Q: The target is a universal stress protein from Photobacterium: MKYKHVLLAVNFDANAEYLVMKAAQQARSHDALLSVIHIDPDFTELYEGVREFNPTAFDDSVHNESVREMAELLKEADYPIFKHIFYAGYVEDQIIKAIEEYDVDLLVFGHHESSWFHQLTMSSSEPLLRKMPCDLLFVRVEK

The starting minibinder is: MTLLEELKIIVRRFFEKYGSMPMDDVRYLLRALGRDLRGFAKYDLDQGKVTEEEADEILAEVSEYAERKLRENEERKRRQ

Predicted structure:
């Protein structure tokens, strides 16, 4: 059984390069496509009544920053990246959407030890663990 | 309302809405919120509502405020 499409979910933090390496190792082992997703959470609700929000002009600036950070993260990757995916919204819902849209069969993401297994398995609000839309690979990272 | 006051309100609302989540999730979402807050400051700078120096000072103060709220949130959760 070989994976066909590996998806890496990243933030642009100190762990990102390590996670790219781990995801690339998986994709290479299976001769799979490798895609990378970043999700900008949607905080529009917090702004109501405080500030008028122009999503078009504002979203372009935030999106362009994410595109630059992704390009910088991946510039020295030694495995082909099939898609750079940029969604906005609630992180787990958007990851599930991307898995379904791109037929992903392995999701790779980082996990801090202190929020490890007990929090994920005991939370009824964790859609990834509850739904299990594909195989999950937790990569232990430090903050 | 000033940019500083607006951003502090948004940070306060952030902790009201997300503060009960696991702290790793709170820290992740707070960093993501920070990008939006910088976007607001840049928008106001481009509109001439603040100077570059004012925007930098406001963002520094908001960052310090958010760090205080983060520490308070972590301490509160330890007592529960």
């Amino acid at each position: 059984m070989k994976y066909k499409h590996v998806l890496l979910a990243v933030n642009f933090d100190a762990n990102a390069e390590y996670l790219v390496m781990k995801a690339a190792q998986q994709a290479r082992s299976h001769d799979a496509l490798l895609s990378v997703i970043h999700i900008d959470p949607d905080f529009t609700e917090l702004y109501e009544g405080v500030r008028e929000f122009n999503p078009t002009a504002f979203d372009d600036s935030v999106h362009n920053e994410s595109v630059r950070e992704m390009a910088e993260l991946l510039k020295e990757a030694d495995y082909p990246i099939f898609k750079h995916i940029f969604y906005a919204g609630y992180v787990e819902d958007q990851i599930i959407k991307a898995i379904e849209e791109y037929d992903v069969d392995l999701l790779v993401f980082g996990h801090h030890e202190s929020s490890w297994f007990h929090q994920l398995t005991m939370s009824s609000s964790e859609p990834l663990l509850r739904k299990m839309p594909c195989d999950l690979l937790f990569v232990r990272v430090e903050k | 309302m000033t940019l500083l006051e607006e951003l502090k309100i948004i940070v306060r609302r952030f902790f009201e809405k997300y503060g009960s989540m696991p702290m790793d999730d709170v820290r992740y979402l707070l960093r993501a919120l920070g990008r939006d807050l910088r976007g607001f400051a840049k928008y106001d700078l481009d509109q001439g509502k603040v100077t570059e120096e004012e925007a930098d000072e406001i963002l520094a103060e908001v960052s310090e405020y958010a760090e205080r709220k983060l520490r308070e949130n972590e301490e509160r959760k330890r007592r529960q």

A: Every structure and effect discussed here comes from computational prediction of the interface, not from measurement.

Q: In the first round, binder Tyr43 only grazes target Arg51. What does Y43L do to predicted affinity?

A: It raises it, and this variant becomes the incumbent, the design to build on. Leu43 settles against target Ala57 and Phe58, probably fitting that nonpolar patch better than an aromatic ring does.

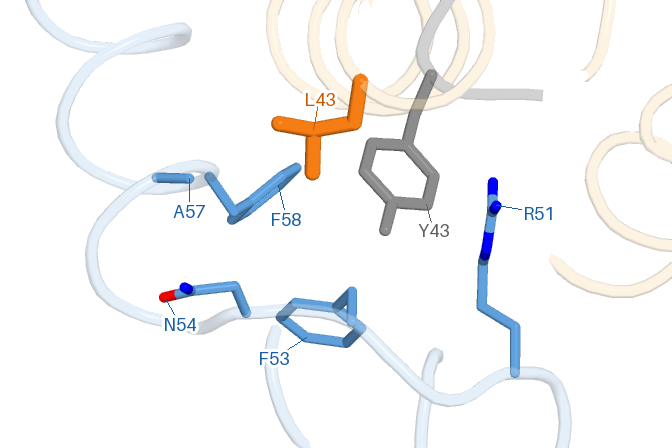
Y43L, with the old side chain gray, the new one orange, and target residues including Arg51, Ala57 and Phe58 blue. Only one of the repeated predictions is pictured each time, with dashes for its possible hydrogen bonds; the text goes by what most predictions agree on, which may be fewer bonds.

Q: Binder Asp24 hydrogen-bonds to target His112 and touches Ser114, while Leu43 holds that patch. Does D24E+L43F retain, exceed or fall short of the incumbent's binding?

A: It is predicted to fall short. Both new side chains merely skim the target. Losing the leucine's packing is a plausible cause, though the replacements cannot be separated.

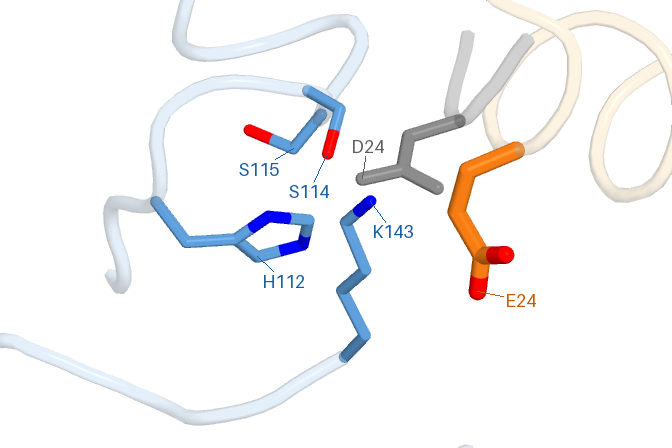
D24E beside target His112, Ser114, Ser115 and Lys143.

Q: Binder Arg31 lies against target Phe12 and Asp13, hydrogen-bonds to the Phe12 backbone and pairs with Glu69. Is the binder improved by R31F?

A: It appears not; predicted binding worsens. The ring contacts target Asn11, Phe12 and Asp13 but makes neither the hydrogen bond nor the salt bridge, suggesting that packing alone is insufficient here.

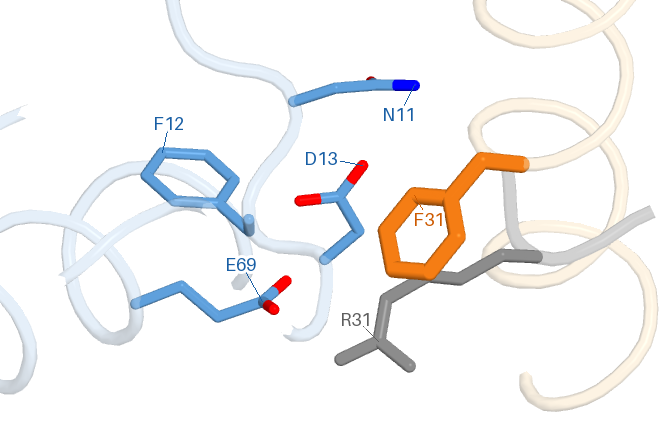
R31F beside target Asn11, Phe12, Asp13 and Glu69.

Q: M21S+R31M replaces the same arginine along with binder Met21, which brushes target Gln119. Is it affinity-enhancing, affinity-reducing or neutral?

A: Affinity-reducing, by prediction. Ser21 has no steady partner, and Met31 keeps only target Asp13. The arginine's polar contacts again seem to matter, although Ser21 may contribute to the loss.

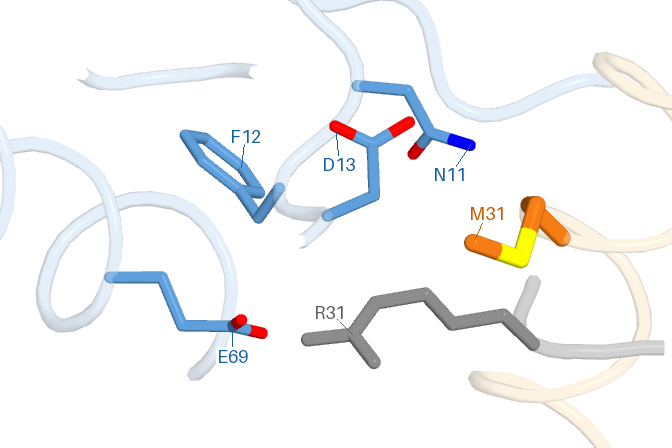
R31M near target Asn11, Phe12, Asp13 and Glu69.

Q: Binder Gly39 and Lys42 hardly reach target Ser61, and the glycine also skirts Phe58. Tell me what G39A+K42R does to affinity.

A: Predicted affinity rises, and both replacements join the incumbent. Ala39 rests on target Phe58, while Arg42 remains peripheral. The added methyl may fill a small gap and steady the helix, but its effect is not isolated.

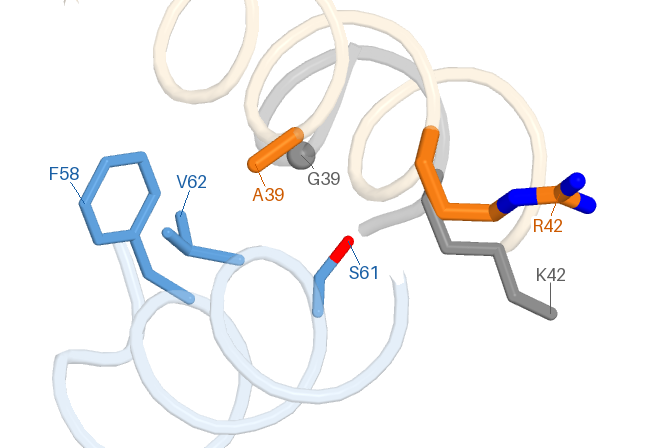
G39A+K42R opposite target Phe58, Ser61 and Val62.

Q: Binder Asp25 lightly touches target Ser115 and Gln119. How does D25Q compare with the incumbent?

A: It retains about the same modelled binding, so the incumbent stays. Gln25 hydrogen-bonds to the backbone of target Gln119, perhaps just replacing a bond to water.

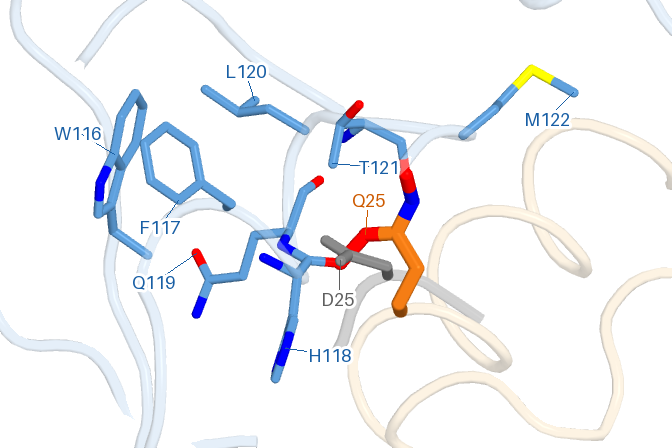
D25Q along the target stretch from Trp116 to Met122.

Q: Binder Lys17 pairs with target Glu45 and touches Leu46; binder Asp36 hydrogen-bonds to target Tyr47 and touches Phe58. Does K17M+D36A help?

A: It appears not; the prediction hardly moves. Met17 lies against target Glu45 and Leu46, and Ala36 keeps Phe58. Neither lost polar interaction seems essential.

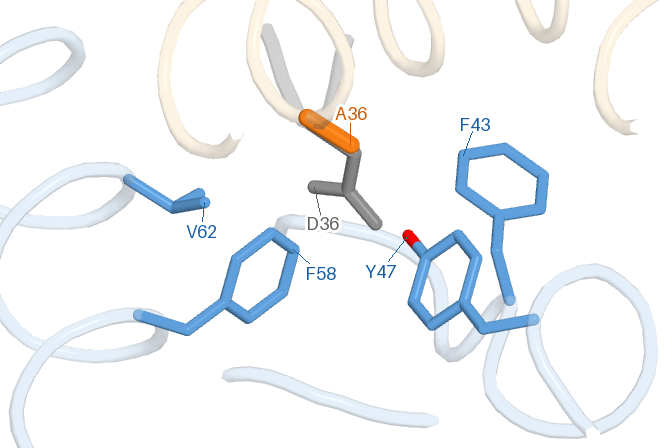
D36A among target Phe43, Tyr47, Phe58 and Val62.

Q: Binder Ile9 just reaches target Val50. How would you classify I9L?

A: Neutral for predicted affinity, and it is not kept. Leu9 meets that valine more fully, but this contact at the rim apparently adds little.

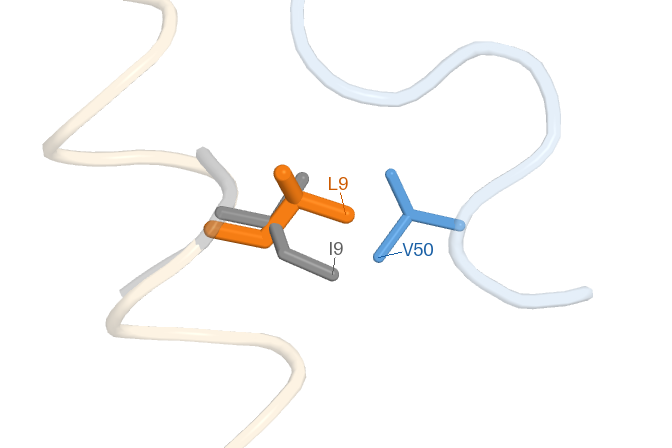
I9L next to target Val50.

Q: Binder Asp36 still contacts target Tyr47 and Phe58, while binder Leu37 has no steady partner. What does D36F+L37N do to affinity?

A: It raises predicted affinity, giving a new incumbent. Phe36 nestles among target Asp40, Pro41, Phe43, Tyr47, Phe58 and Val62, and Asn37 takes over hydrogen bonding to Tyr47. This largely hydrophobic pocket probably suits a ring better than a charge, though the gain belongs to the pair.

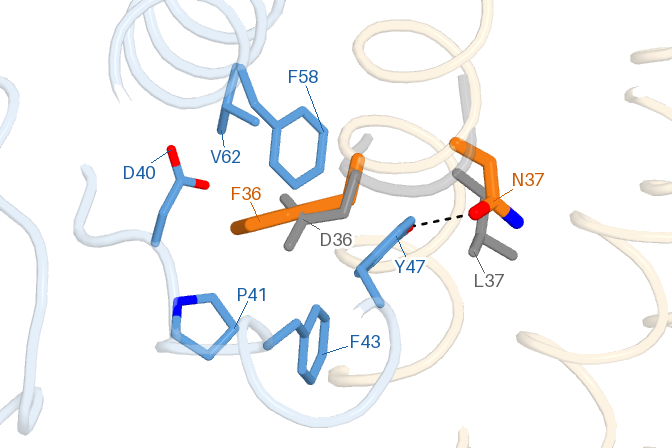
D36F+L37N with target Pro41, Phe43, Tyr47, Phe58 and Val62.

Q: Binder Phe40 lies against target Tyr47, Arg51, Phe53 and Phe58, and binder Leu43 against target Phe53, Ala57 and Phe58. Does F40R+L43F retain, exceed or fall short of the incumbent's binding?

A: It falls far short in the prediction. Both positions lose target Phe53, and the new ring keeps only Ala57. Arg40 also puts a positive charge near target Arg51, so repulsion likely compounds the poorer packing.

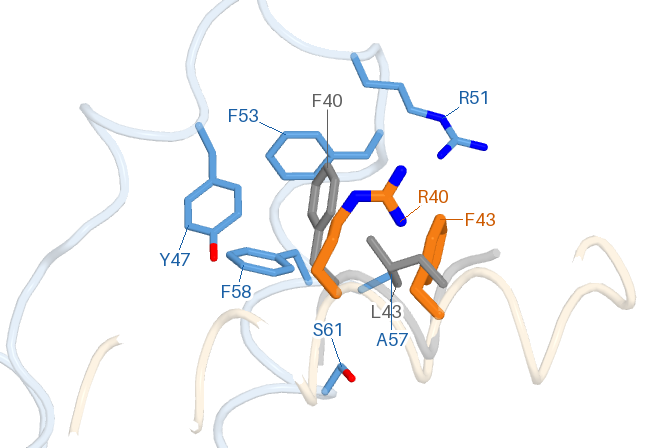
F40R+L43F facing target Tyr47, Arg51, Phe53, Ala57 and Phe58.

Q: Binder Ile10 touches target Leu46, Tyr47 and Val50. Binder Arg35 bonds to target His38, Asp40 and Glu69 and touches Phe12 and Glu65. Is I10T+R35K an improvement?

A: It appears not; expected binding is about the same. Thr10 keeps only target Tyr47. Lys35 loses target Glu69 but holds His38 and Asp40 and adds a hydrogen bond to Ser66, so either cation may serve.

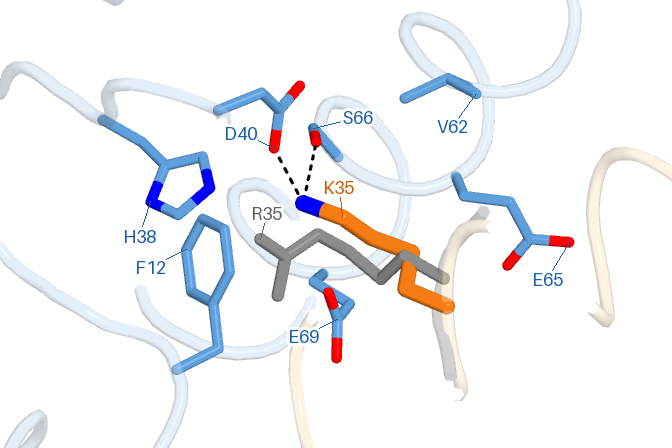
R35K among target His38, Asp40, Ser66 and Glu69.

Q: Binder Asp24 now hydrogen-bonds to target Ser115 and touches Lys143, and binder Asn37 bonds to target Tyr47. Which class does D24H+N37I fall into?

A: Neutral, as modelled. His24 leans on target His112, and Ile37 makes no lasting contact. Asn37's bonds look dispensable, hinting that Phe36 mattered more in the earlier pair.

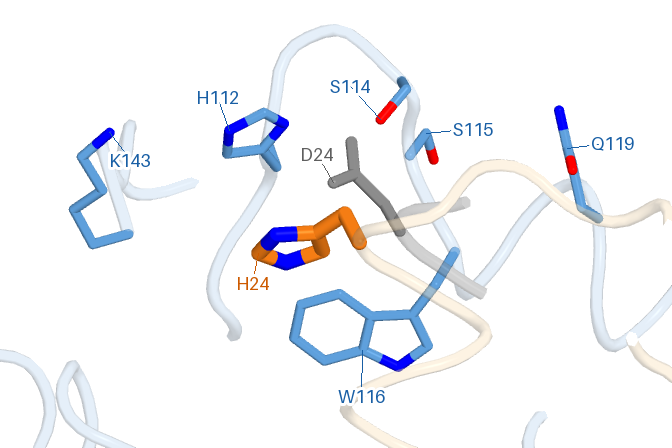
D24H near target His112, Ser115 and Lys143.

Q: Binder Phe36 fills its pocket, while the binder's own Val50, in a loop, has no steady target contact. What does F36Y+V50I do to affinity?

A: It leaves predicted affinity essentially unchanged. Tyr36 keeps much of the packing and hydrogen-bonds to the backbone of target Pro41 and Phe43; Ile50 stays unengaged. The cost of burying a hydroxyl may offset those bonds.

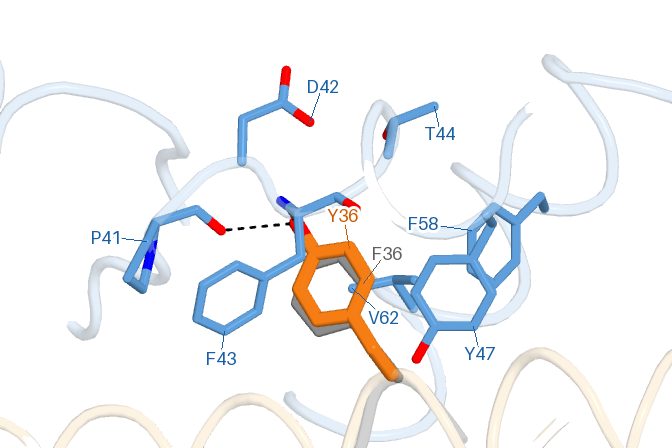
F36Y among target Pro41, Phe43, Tyr47 and Phe58.

Q: With binder Asp24 at target Ser115 and Lys143, and binder Leu43 on its nonpolar patch, how does D24Y+L43R compare with the incumbent?

A: Its computed binding falls short. Tyr24 contacts target His112, Ser115 and Lys143. Arg43 leaves the patch, bonding to the backbone of target Glu52 near the like-charged Arg51. That trade may explain the loss, though Tyr24 could share in it.

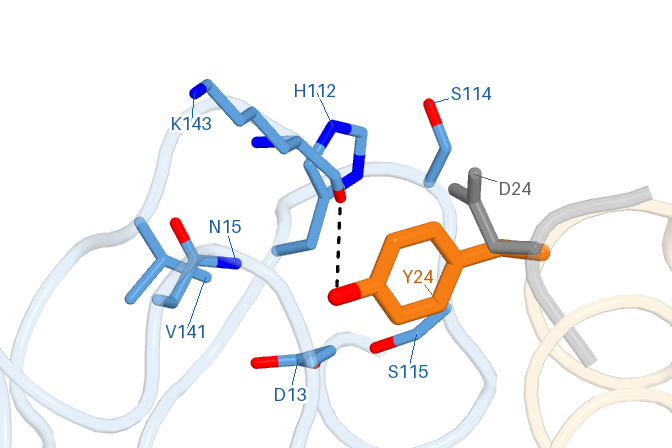
D24Y beside target His112, Ser115 and Lys143.

Q: Binder Lys17 pairs with target Glu45, and binder Asp25 touches target His118 and bonds to the Gln119 backbone. Is the binder improved by K17E+D25L?

A: It appears not; little changes in the prediction. Glu17 disengages, while Leu25 rests on target Gln119 and Met122. The salt bridge again looks expendable, unless the new packing compensates.

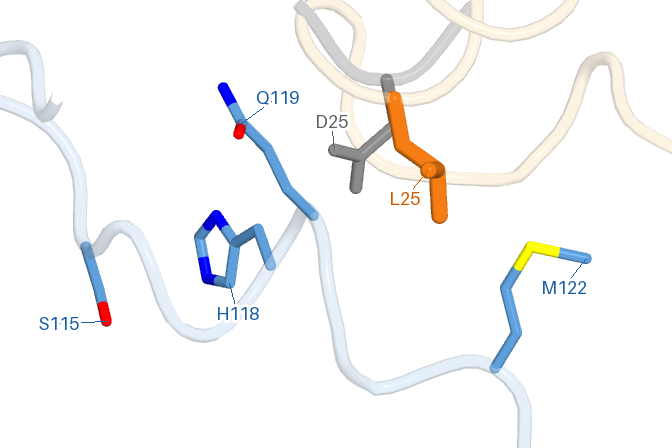
D25L near target Ser115, His118, Gln119 and Met122.

Q: Binder Ala39 sits against target Phe58, Ser61 and Val62, its backbone hydrogen-bonded to that serine. How do you classify A39L?

A: It is predicted to be affinity-reducing. Leu39 reaches target Glu65 but loses Ser61, and binder Ile10 and Asp25 shed contacts elsewhere. The extra bulk probably shifts a closely seated helix.

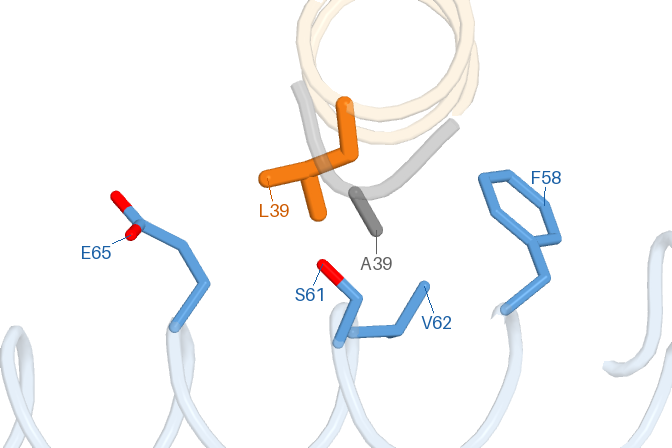
A39L opposite target Phe58, Ser61, Val62 and Glu65.

Q: Binder Arg13 hydrogen-bonds to the backbone of target Leu46 and Glu48, and binder Asp44 forms a salt bridge with target Arg51. What does R13H+D44S do to affinity?

A: Expected affinity stays about level. His13 only grazes target Leu46, while Ser44 hydrogen-bonds to Arg51. New packing of binder Ile9 and Phe40 against target Val50 may make up the difference.

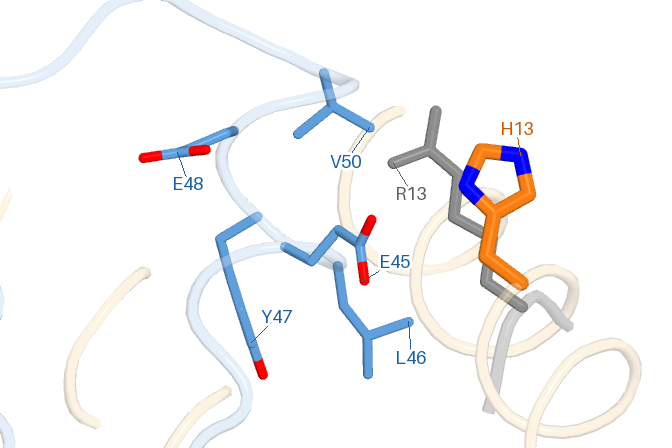
R13H alongside target Leu46, Glu48 and Val50.

Q: D24E+A39R changes the binder aspartate at target Ser115 and Lys143, and the alanine against target Phe58, Ser61 and Val62. Does it retain, exceed or fall short of the incumbent's binding?

A: It is predicted to fall far short. Glu24 keeps the bond to target Ser115. Arg39 bonds to target Ser61 and Glu65 but loses Phe58. Crowding at position 39 would fit the leucine result, although Glu24 may also contribute.

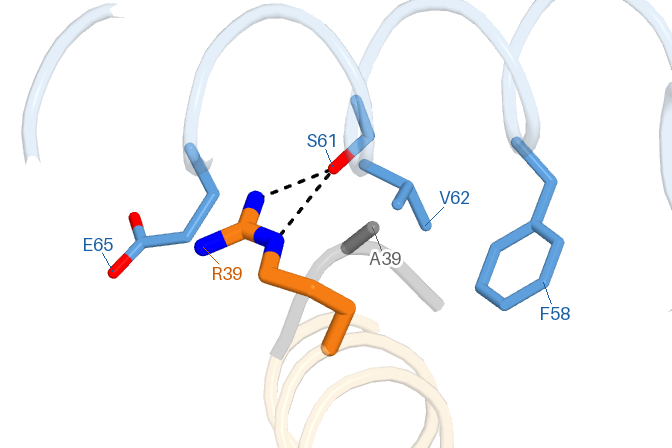
A39R facing target Phe58, Ser61, Val62 and Glu65.

Q: Which design comes out best overall?

A: The incumbent carrying Y43L+G39A+K42R+D36F+L37N, which is predicted to bind far better than the start and has a confidently modelled interface: MTLLEELKIIVRRFFEKYGSMPMDDVRYLLRALGRFNRAFARLDLDQGKVTEEEADEILAEVSEYAERKLRENEERKRRQ

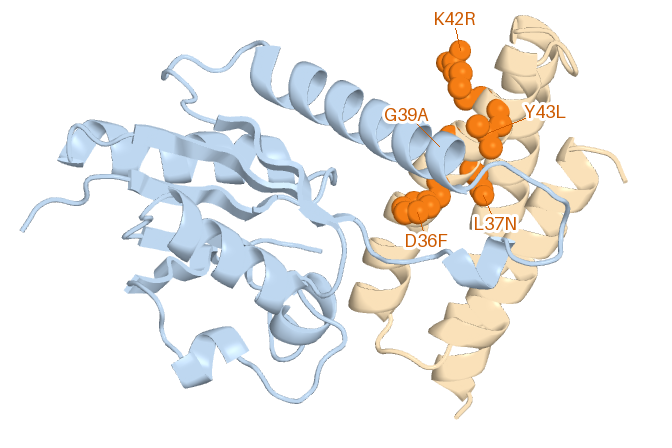
The final complex, with the target pale blue, the binder pale orange and the changed side chains as orange spheres.

Q: What does this target want from a binder?

A: The predictions favor a nonpolar face on the binder's second helix, covering target Phe43, Tyr47, Phe53, Phe58 and Val62. That means an aromatic ring at binder position 36, a small alanine at 39, phenylalanine at 40 and leucine at 43. Alongside it, they favor arginine at 31 for the backbone of target Phe12, and a positive residue at 35 for target Asp40.

Binder positions 9, 10, 13, 17 and 25 appear more forgiving, and extra hydrogen bonds need not bring a gain. The predictions argue against nonpolar replacements at 31 and bulk at 39. Largely on the evidence of paired replacements, they also disfavor an aromatic ring at 43, and positive charge at 40 or 43, close to target Arg51.